Substitutions in a minibinder against chorismate mutase

The target is a chorismate mutase from Streptomycetaceae: MNTVTSPVNHAPSRIAPKAGETAEPLTAEPLTKEAAEAVIAEARGRIDALDAEILDAVRRRIATSAEVQAARIAVGGPRLSLTREMEILDRYRAQLGGPGTEVAMLLLELCRGRV

The starting binder is a helical protein of 69 residues: SIEKILDFLEEIRELLDSEEGGVDIEAAREILEDEDFQEALWEYRYSPGFKDLEKRVYRLMDRIIELQQ

Backbone model:
Amino acid sequence: MNTVTSPVNHAPSRIAPKAGETAEPLTAEPLTKEAAEAVIAEARGRIDALDAEILDAVRRRIATSAEVQAARIAVGGPRLSLTREMEILDRYRAQLGGPGTEVAMLLLELCRGRV
Amino acid sequence: SIEKILDFLEEIRELLDSEEGGVDIEAAREILEDEDFQEALWEYRYSPGFKDLEKRVYRLMDRIIELQQ
């Protein structure tokens, strides 16, 4: 009962062929438990590297936001710009959907600090 | 001052409530950009409830963005 389906499945004009399917010596051999574990371990290493990049970018964003804040203080300007923050939320939502808005809200909280 | 912030937030909520005879996104954005609102919010930043108010502000912003899609 192990049947490979077609590689693409999208909206009508870009519809993959229906999975009615079938075919089947085209399927690569199923992964052994050991091979699957190796795939998982390797992918987790790459995820860890990506997480390190994300954390580094967040730390740099925090530092850059502090520079903006210091400049605003130096010239007596407003320290809060909801217009700017809305632009940021809009950008994240546009690329990542509702979860992107949640990410942006947390980044804004981190960059404002607990002050 | 918390009362000012809450009044602004309730006004935004009402402007975005479709049950009130239509959503007024432009008016809601004008309130978010109001300098008295922004100053009141900034002055409240050290108060214990600020994080919750900030989240409410961001939720209303997200609602505005969603409604404009």

The site combines a hydrophobic patch on the target's helices (Leu82, Met86, Leu89, Met105 and Leu108) with a loop carrying Arg79 and Leu80. Around it lie charged side chains, including Glu85, Arg93, Glu109 and Arg112. The binder lays helix 4 across the patch through Tyr58, Met61 and Ile65, while helices 2 and 3 cover the stretch from Arg79 to Met86. Throughout, residues numbered 79 or higher are the target's, and the others are the binder's.

All structures and effects on binding described here come from computation, and none has been measured. Each variant is compared with the parent sequence, meaning the best design up to that point.

Changing Arg45 to Leu and Glu66 to Gln leaves predicted binding about the same. Leu45, on helix 3, finds contacts with Arg112 and Arg114 that the arginine lacks, and Gln66, on helix 4, settles against Arg93. Tyr58 and Met61 each lose some hydrophobic packing, which may offset the gains. The parent sequence stays.

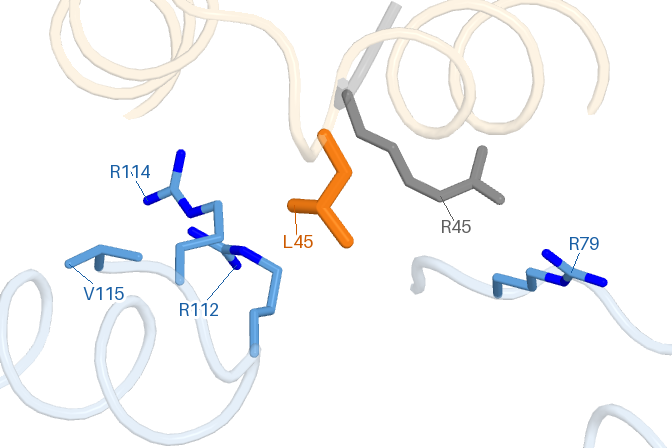
Arg45 to Leu near Arg112 and Arg114, with the old side chain gray, the new one orange and target residues blue. Only one of the repeated predictions is pictured each time, with dashes for its possible hydrogen bonds; the text follows the consensus of the predictions, so the two can differ.

With Trp42 to Arg and Met61 to Phe, the variant is predicted to bind much more weakly. In the parent sequence, Trp42 lies against Arg79, and Met61 fits among Leu82, Met86 and Leu89. A rigid ring may suit that space less well than flexible methionine, but the variant cannot be placed reliably on the target, and either substitution could be responsible.

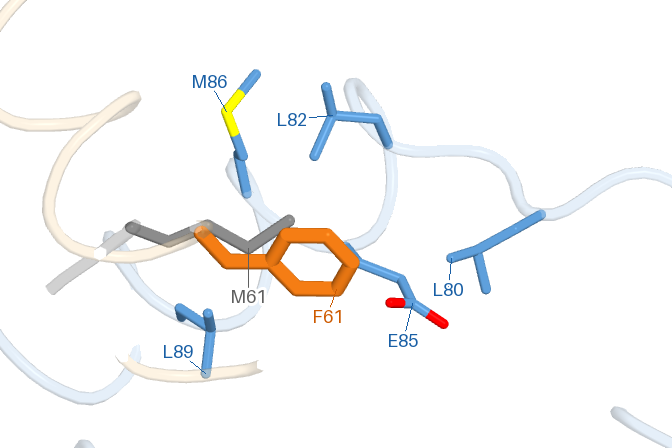
Met61 to Phe among target Leu82, Met86 and Leu89.

Pairing Met61 to Phe with Ile64 to Trp gives a binder predicted to bind more weakly. Ile64 only grazes Met86 beforehand, and again no trustworthy complex emerges. Phe61 is common to both setbacks, which casts suspicion on it without isolating it.

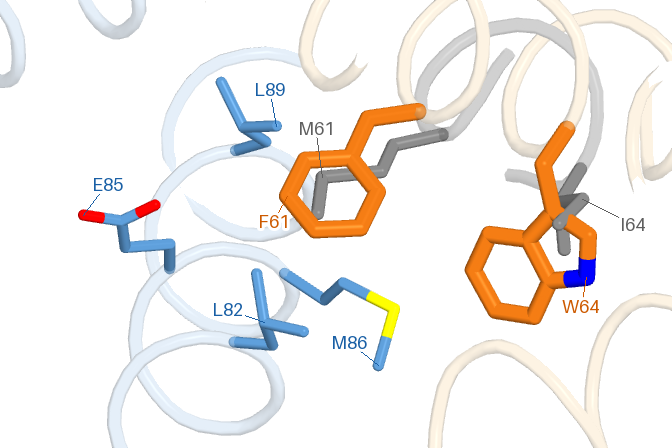
Met61 to Phe and Ile64 to Trp, with target Leu82, Met86 and Leu89.

Lys55 to Arg and Tyr58 to Trp yield a variant predicted to bind more tightly, and it becomes the parent sequence. Arg55 forms a salt bridge with Glu109, where the lysine has no steady partner. Trp58 gives up tyrosine's hydrogen bond to Arg112 but keeps the one to Glu85, and spreads over Leu89, Met105, Leu108 and Glu109. A broad ring with a hydrogen-bond donor plausibly suits this acid-edged patch, though the credit cannot be divided.

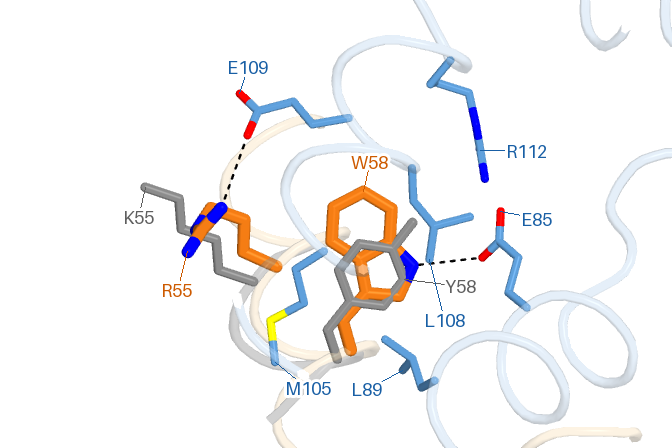
Tyr58 to Trp and Lys55 to Arg, with target Glu85, Met105, Leu108 and Glu109.

Predicted binding hardly moves with Glu39 to Asp and Lys51 to Arg, so neither is kept. Position 39 makes no lasting contact with either side chain. Arg51 turns a glancing approach to Glu109 into a salt bridge, perhaps adding little because Arg55 already pairs with that carboxylate.

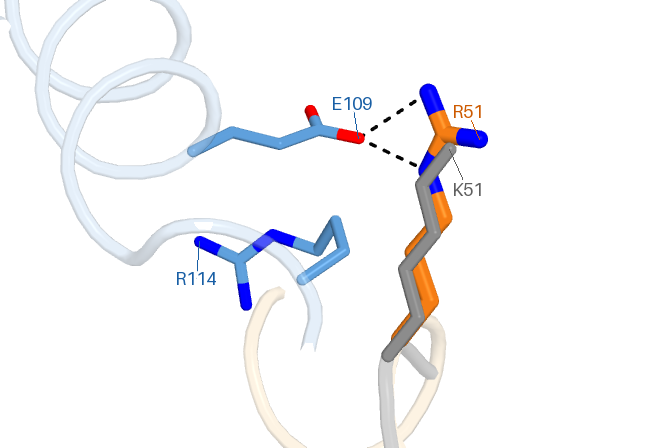
Lys51 to Arg beside target Glu109 and Arg114.

A variant carrying Arg59 to Val and Glu66 to Trp is predicted to bind about as tightly as the parent sequence, which stands. Val59 rests more fully on Met105, while Trp66 lies against Arg93 without glutamate's salt bridge. Both helix 4 positions seem to tolerate quite different side chains.

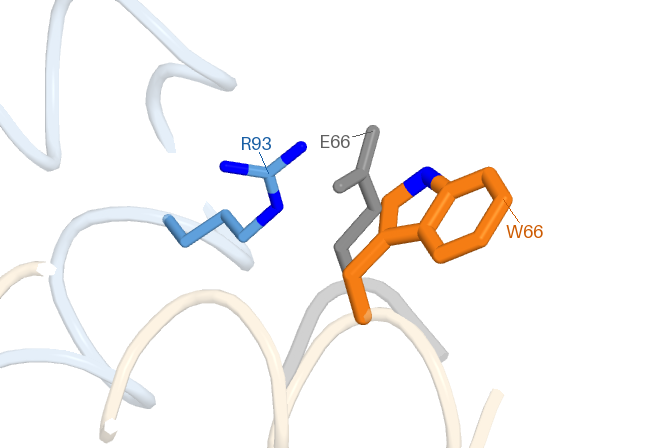
Glu66 to Trp beside target Arg93.

Trp42 to Asp with Tyr46 to Trp makes no appreciable difference to predicted binding and is not carried forward. Asp42 replaces aromatic packing on Arg79 and Leu80 with hydrogen bonds to their backbone. Trp46, in the loop after helix 3, keeps the contact with Val115 and adds Arg79. One way of holding the target loop apparently substitutes for another.

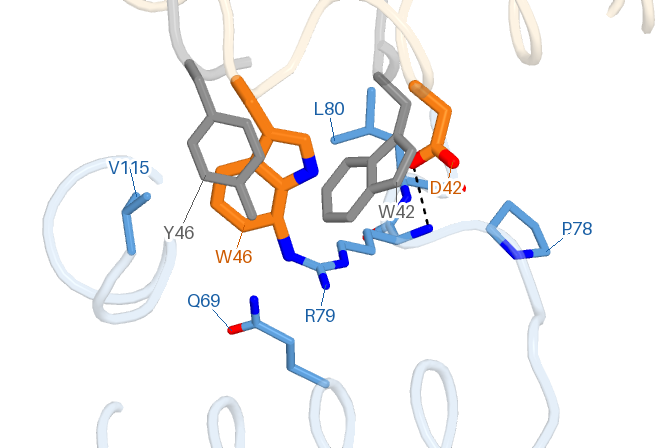
Trp42 to Asp and Tyr46 to Trp, with target Arg79, Leu80 and Val115.

After Ile2 to Glu and Glu66 to Gln, the binder is predicted to bind more tightly, and both substitutions enter the parent sequence. The contacts do not explain this. Position 2, on helix 1, has no steady target partner, and Gln66 stays against Arg93 while losing the salt bridge. Gln66 also appears in the earlier neutral pair with Leu45, so its own contribution is uncertain.

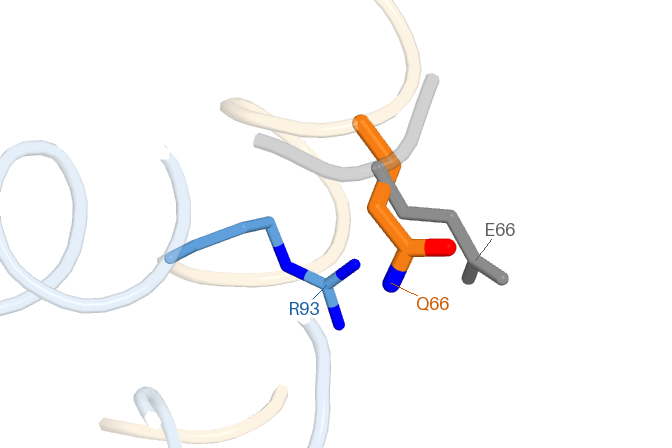
Glu66 to Gln beside target Arg93.

Combining Tyr46 to Trp with Asp62 to Asn produces a variant predicted to bind much more weakly. Trp46 sits more firmly on Val115. Asn62, on helix 4, preserves the hydrogen bond to Thr101 but loses the salt bridge to Arg93. Since Trp46 is tolerated alongside Asp42, and asparagine nearly matches aspartate in shape, the missing charge is the likelier cause.

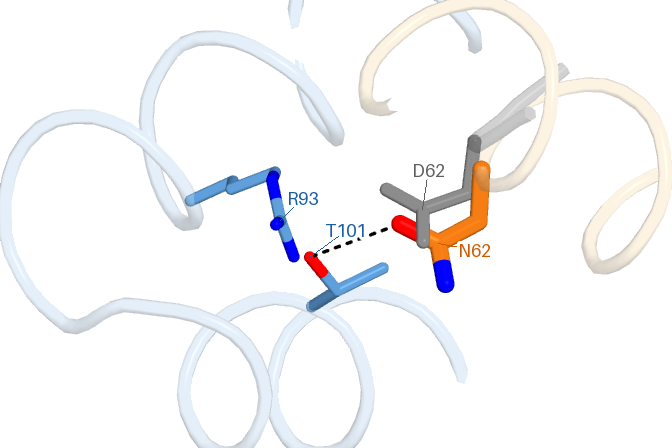
Asp62 to Asn with target Arg93 and Thr101.

When Trp58 to Tyr and Gln66 to Glu restore two starting residues, the design is predicted to bind much more weakly. Tyr58 still hydrogen bonds to Glu85 but no longer covers Leu89 or Glu109, and neighbouring Arg59 lets go of Glu102 and Met105. Glu66 remains against Arg93. The lost contacts may matter, but the pair undoes part of two earlier gains, so tyrosine alone cannot be blamed.

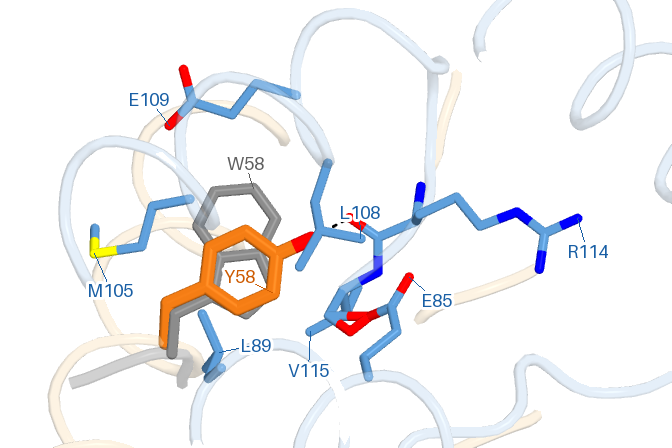
Trp58 to Tyr among target Glu85, Leu89, Met105 and Glu109.

The variant with Glu54 to Lys and Trp58 to Val is predicted to bind more weakly. Position 54, on helix 4, switches its salt bridge from Arg112 to Glu85. Val58 reaches Leu89 and Met105 but not Leu108 or Glu109, and its side chain cannot hydrogen bond to Glu85. Losing the large ring probably outweighs anything the lysine offers.

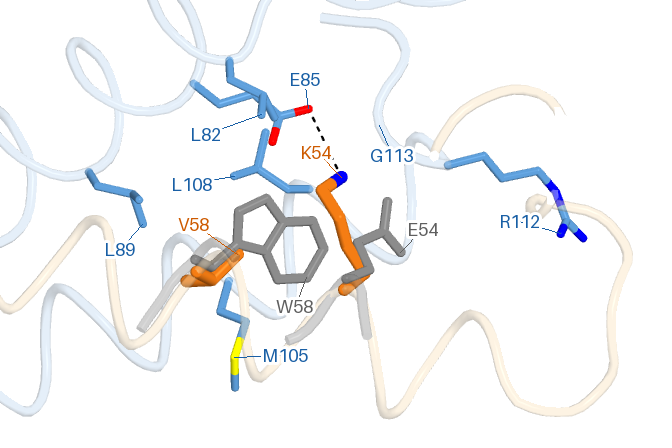
Trp58 to Val and Glu54 to Lys, with target Glu85, Leu89, Met105 and Arg112.

Val57 to Phe and Trp58 to Phe leave the design predicted to bind much more weakly. Val57 only brushes Leu82 in the parent sequence, and the variant gives no dependable arrangement to inspect. Phe58 has no side-chain donor for Glu85, and Phe57 might crowd Leu82, but both explanations are conjecture.

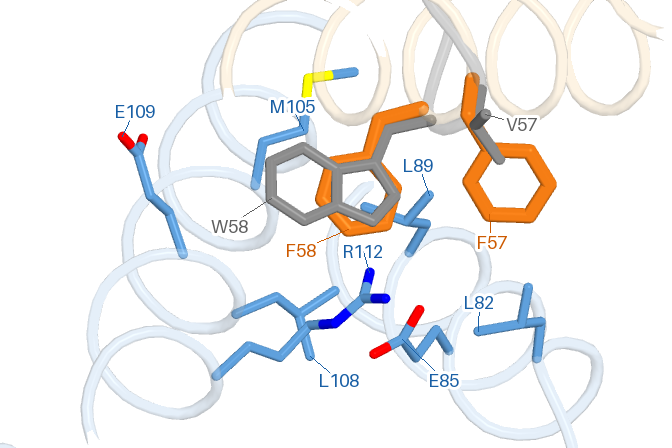
Trp58 to Phe and Val57 to Phe, with target Leu82, Glu85 and Met105.

With Arg29 to Gly and Leu41 to Ser, the binder is predicted to bind more weakly. Gly29, on helix 2, loses arginine's packing against Met86, and Ser41, on helix 3, scarcely reaches Leu80. New contacts from Arg45 to Leu80 and Glu85 apparently fail to compensate. Both substitutions remove nonpolar surface, and glycine may also loosen its helix.

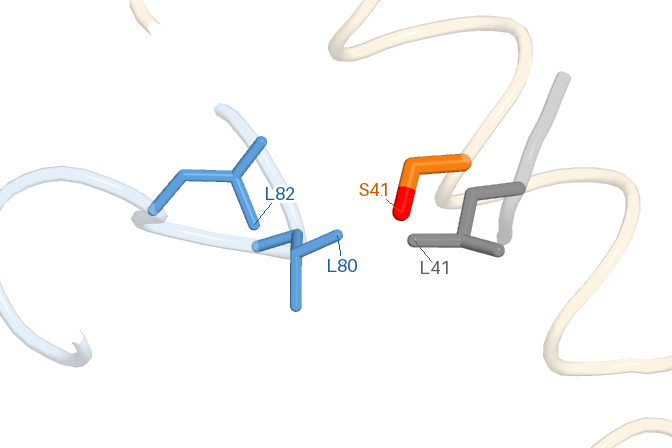
Leu41 to Ser near target Leu80 and Leu82.

Introducing Gln38 to Ile and Val57 to Leu gives a variant predicted to bind more tightly, which takes over as the parent sequence. Ile38 meets Leu82 from helix 3 with a wholly nonpolar side chain, and the longer Leu57 closes on it from helix 4. Leu32 also gains contact with Leu82, and Glu33 with Thr83. Better burial of the target's leucine is a reasonable explanation.

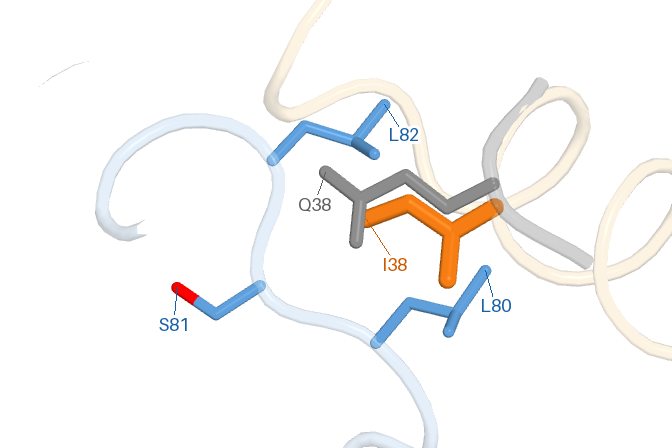
Gln38 to Ile near target Leu80, Ser81 and Leu82.

A binder bearing Lys51 to Asp and Asp62 to Ser is predicted to bind much more weakly. Asp51 puts a negative charge near Glu109 in place of a salt bridge. Ser62 loses both the bridge to Arg93 and the hydrogen bond to Thr101. Either could hurt, though this is another large loss accompanying removal of the Asp62 carboxylate.

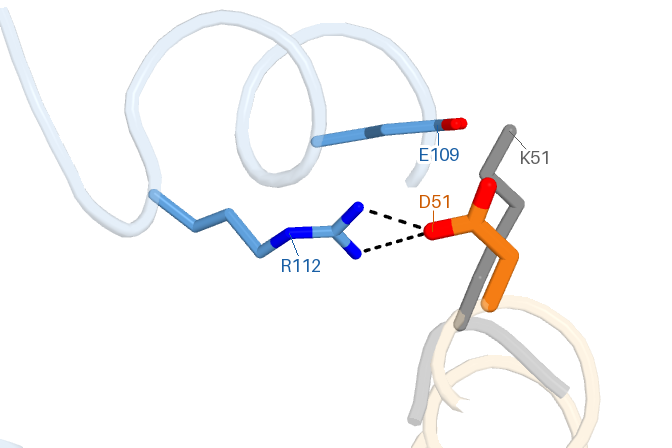
Lys51 to Asp near target Glu109 and Arg112.

Arg29 to Lys and Glu54 to Lys make a design predicted to bind more tightly, and both are carried forward. Lys29 maintains the packing on Met86. Glu54 pairs with Arg112 but sits close to the like charge of Glu85, whereas Lys54 forms a salt bridge with Glu85 itself. Arg55 also gains contact with Met105. Turning repulsion into attraction probably helps, here with Trp58 intact, although Lys29 may contribute.

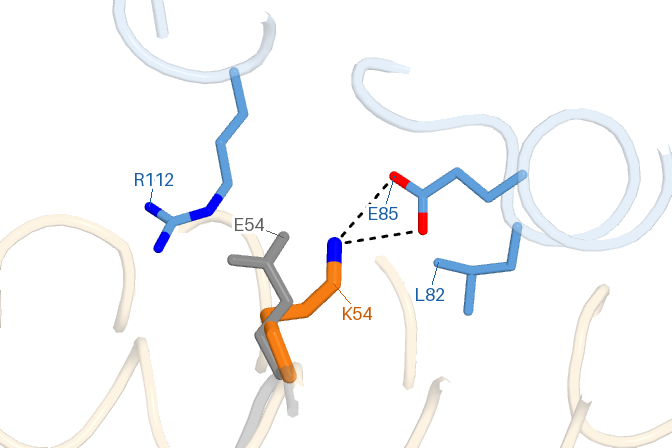
Glu54 to Lys with target Glu85 and Arg112.

On changing Leu32 to Trp and Phe50 to Asp, the variant is predicted to bind much more weakly. Leu32 nestles against Leu82 and Met86, where tryptophan may be too bulky. Phe50 has no steady target contact but could support the binder's own fold. Without a reliable model of the complex, these possibilities cannot be separated.

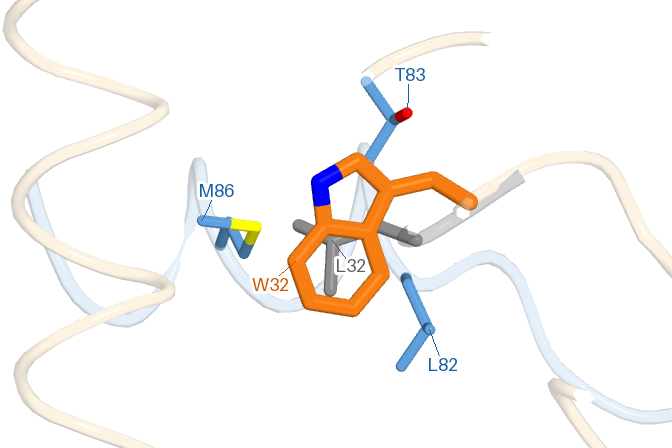
Leu32 to Trp near target Leu82, Thr83 and Met86.

Lys51 to Glu with Trp58 to Tyr leaves predicted binding essentially unchanged, and the parent sequence is retained. Glu51 loses the salt bridge to Glu109, while Tyr58 keeps the Glu85 hydrogen bond and covers Leu89, Met105 and Leu108. Tyrosine can therefore serve in this setting. Tolerance of an acid at 51 also points toward Ser62 as the main problem in the earlier variant with Asp51.

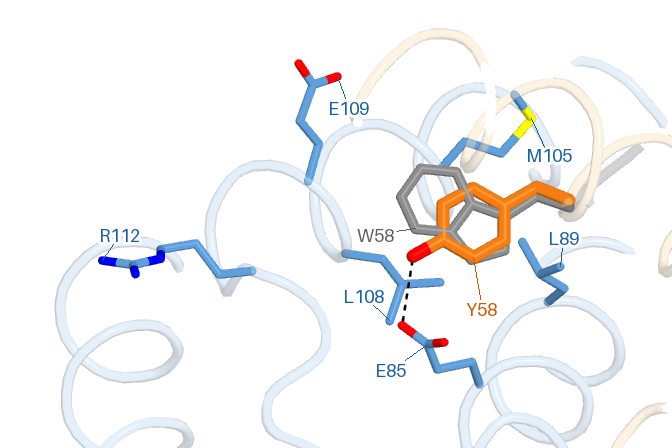
Trp58 to Tyr with target Glu85, Leu89, Met105 and Leu108.

The best design overall is predicted to bind much more tightly than the start, with a confidently modelled interface: SEEKILDFLEEIRELLDSEEGGVDIEAAKEILEDEDFIEALWEYRYSPGFKDLKRRLWRLMDRIIQLQQ

It differs from the starting binder by Glu2, Lys29, Ile38, Lys54, Arg55, Leu57, Trp58 and Gln66.

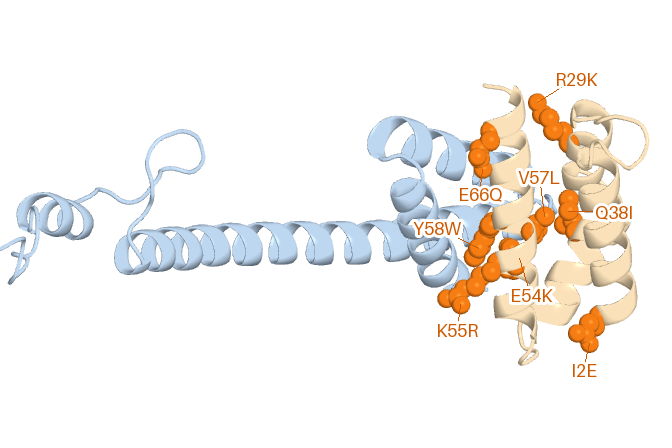
The final complex, with the target pale blue, the binder pale orange and side chains that differ from the start as orange spheres.

For this target, the predictions favor a closely fitted hydrophobic centre. Binder Leu32, Phe37, Ile38, Leu41 and Leu57 gather around Leu82, while Met61 and Ile65 cover Met86 and Leu89. Position 58 does best with an aromatic ring that can hydrogen bond to Glu85, either tryptophan or, in some settings, tyrosine. Around that centre they favor complementary charges, above all Asp62 facing Arg93 and Thr101, along with Lys54 facing Glu85 and Arg55 facing Glu109. Positions 51 and 59 appear more forgiving.

Because the substitutions come in pairs, the cautions are inferences too. The predictions argue against neutralizing Asp62, putting valine or phenylalanine at 58, trimming positions 29 and 41 to very small residues, or introducing bulky rings at 32, 57 and 61.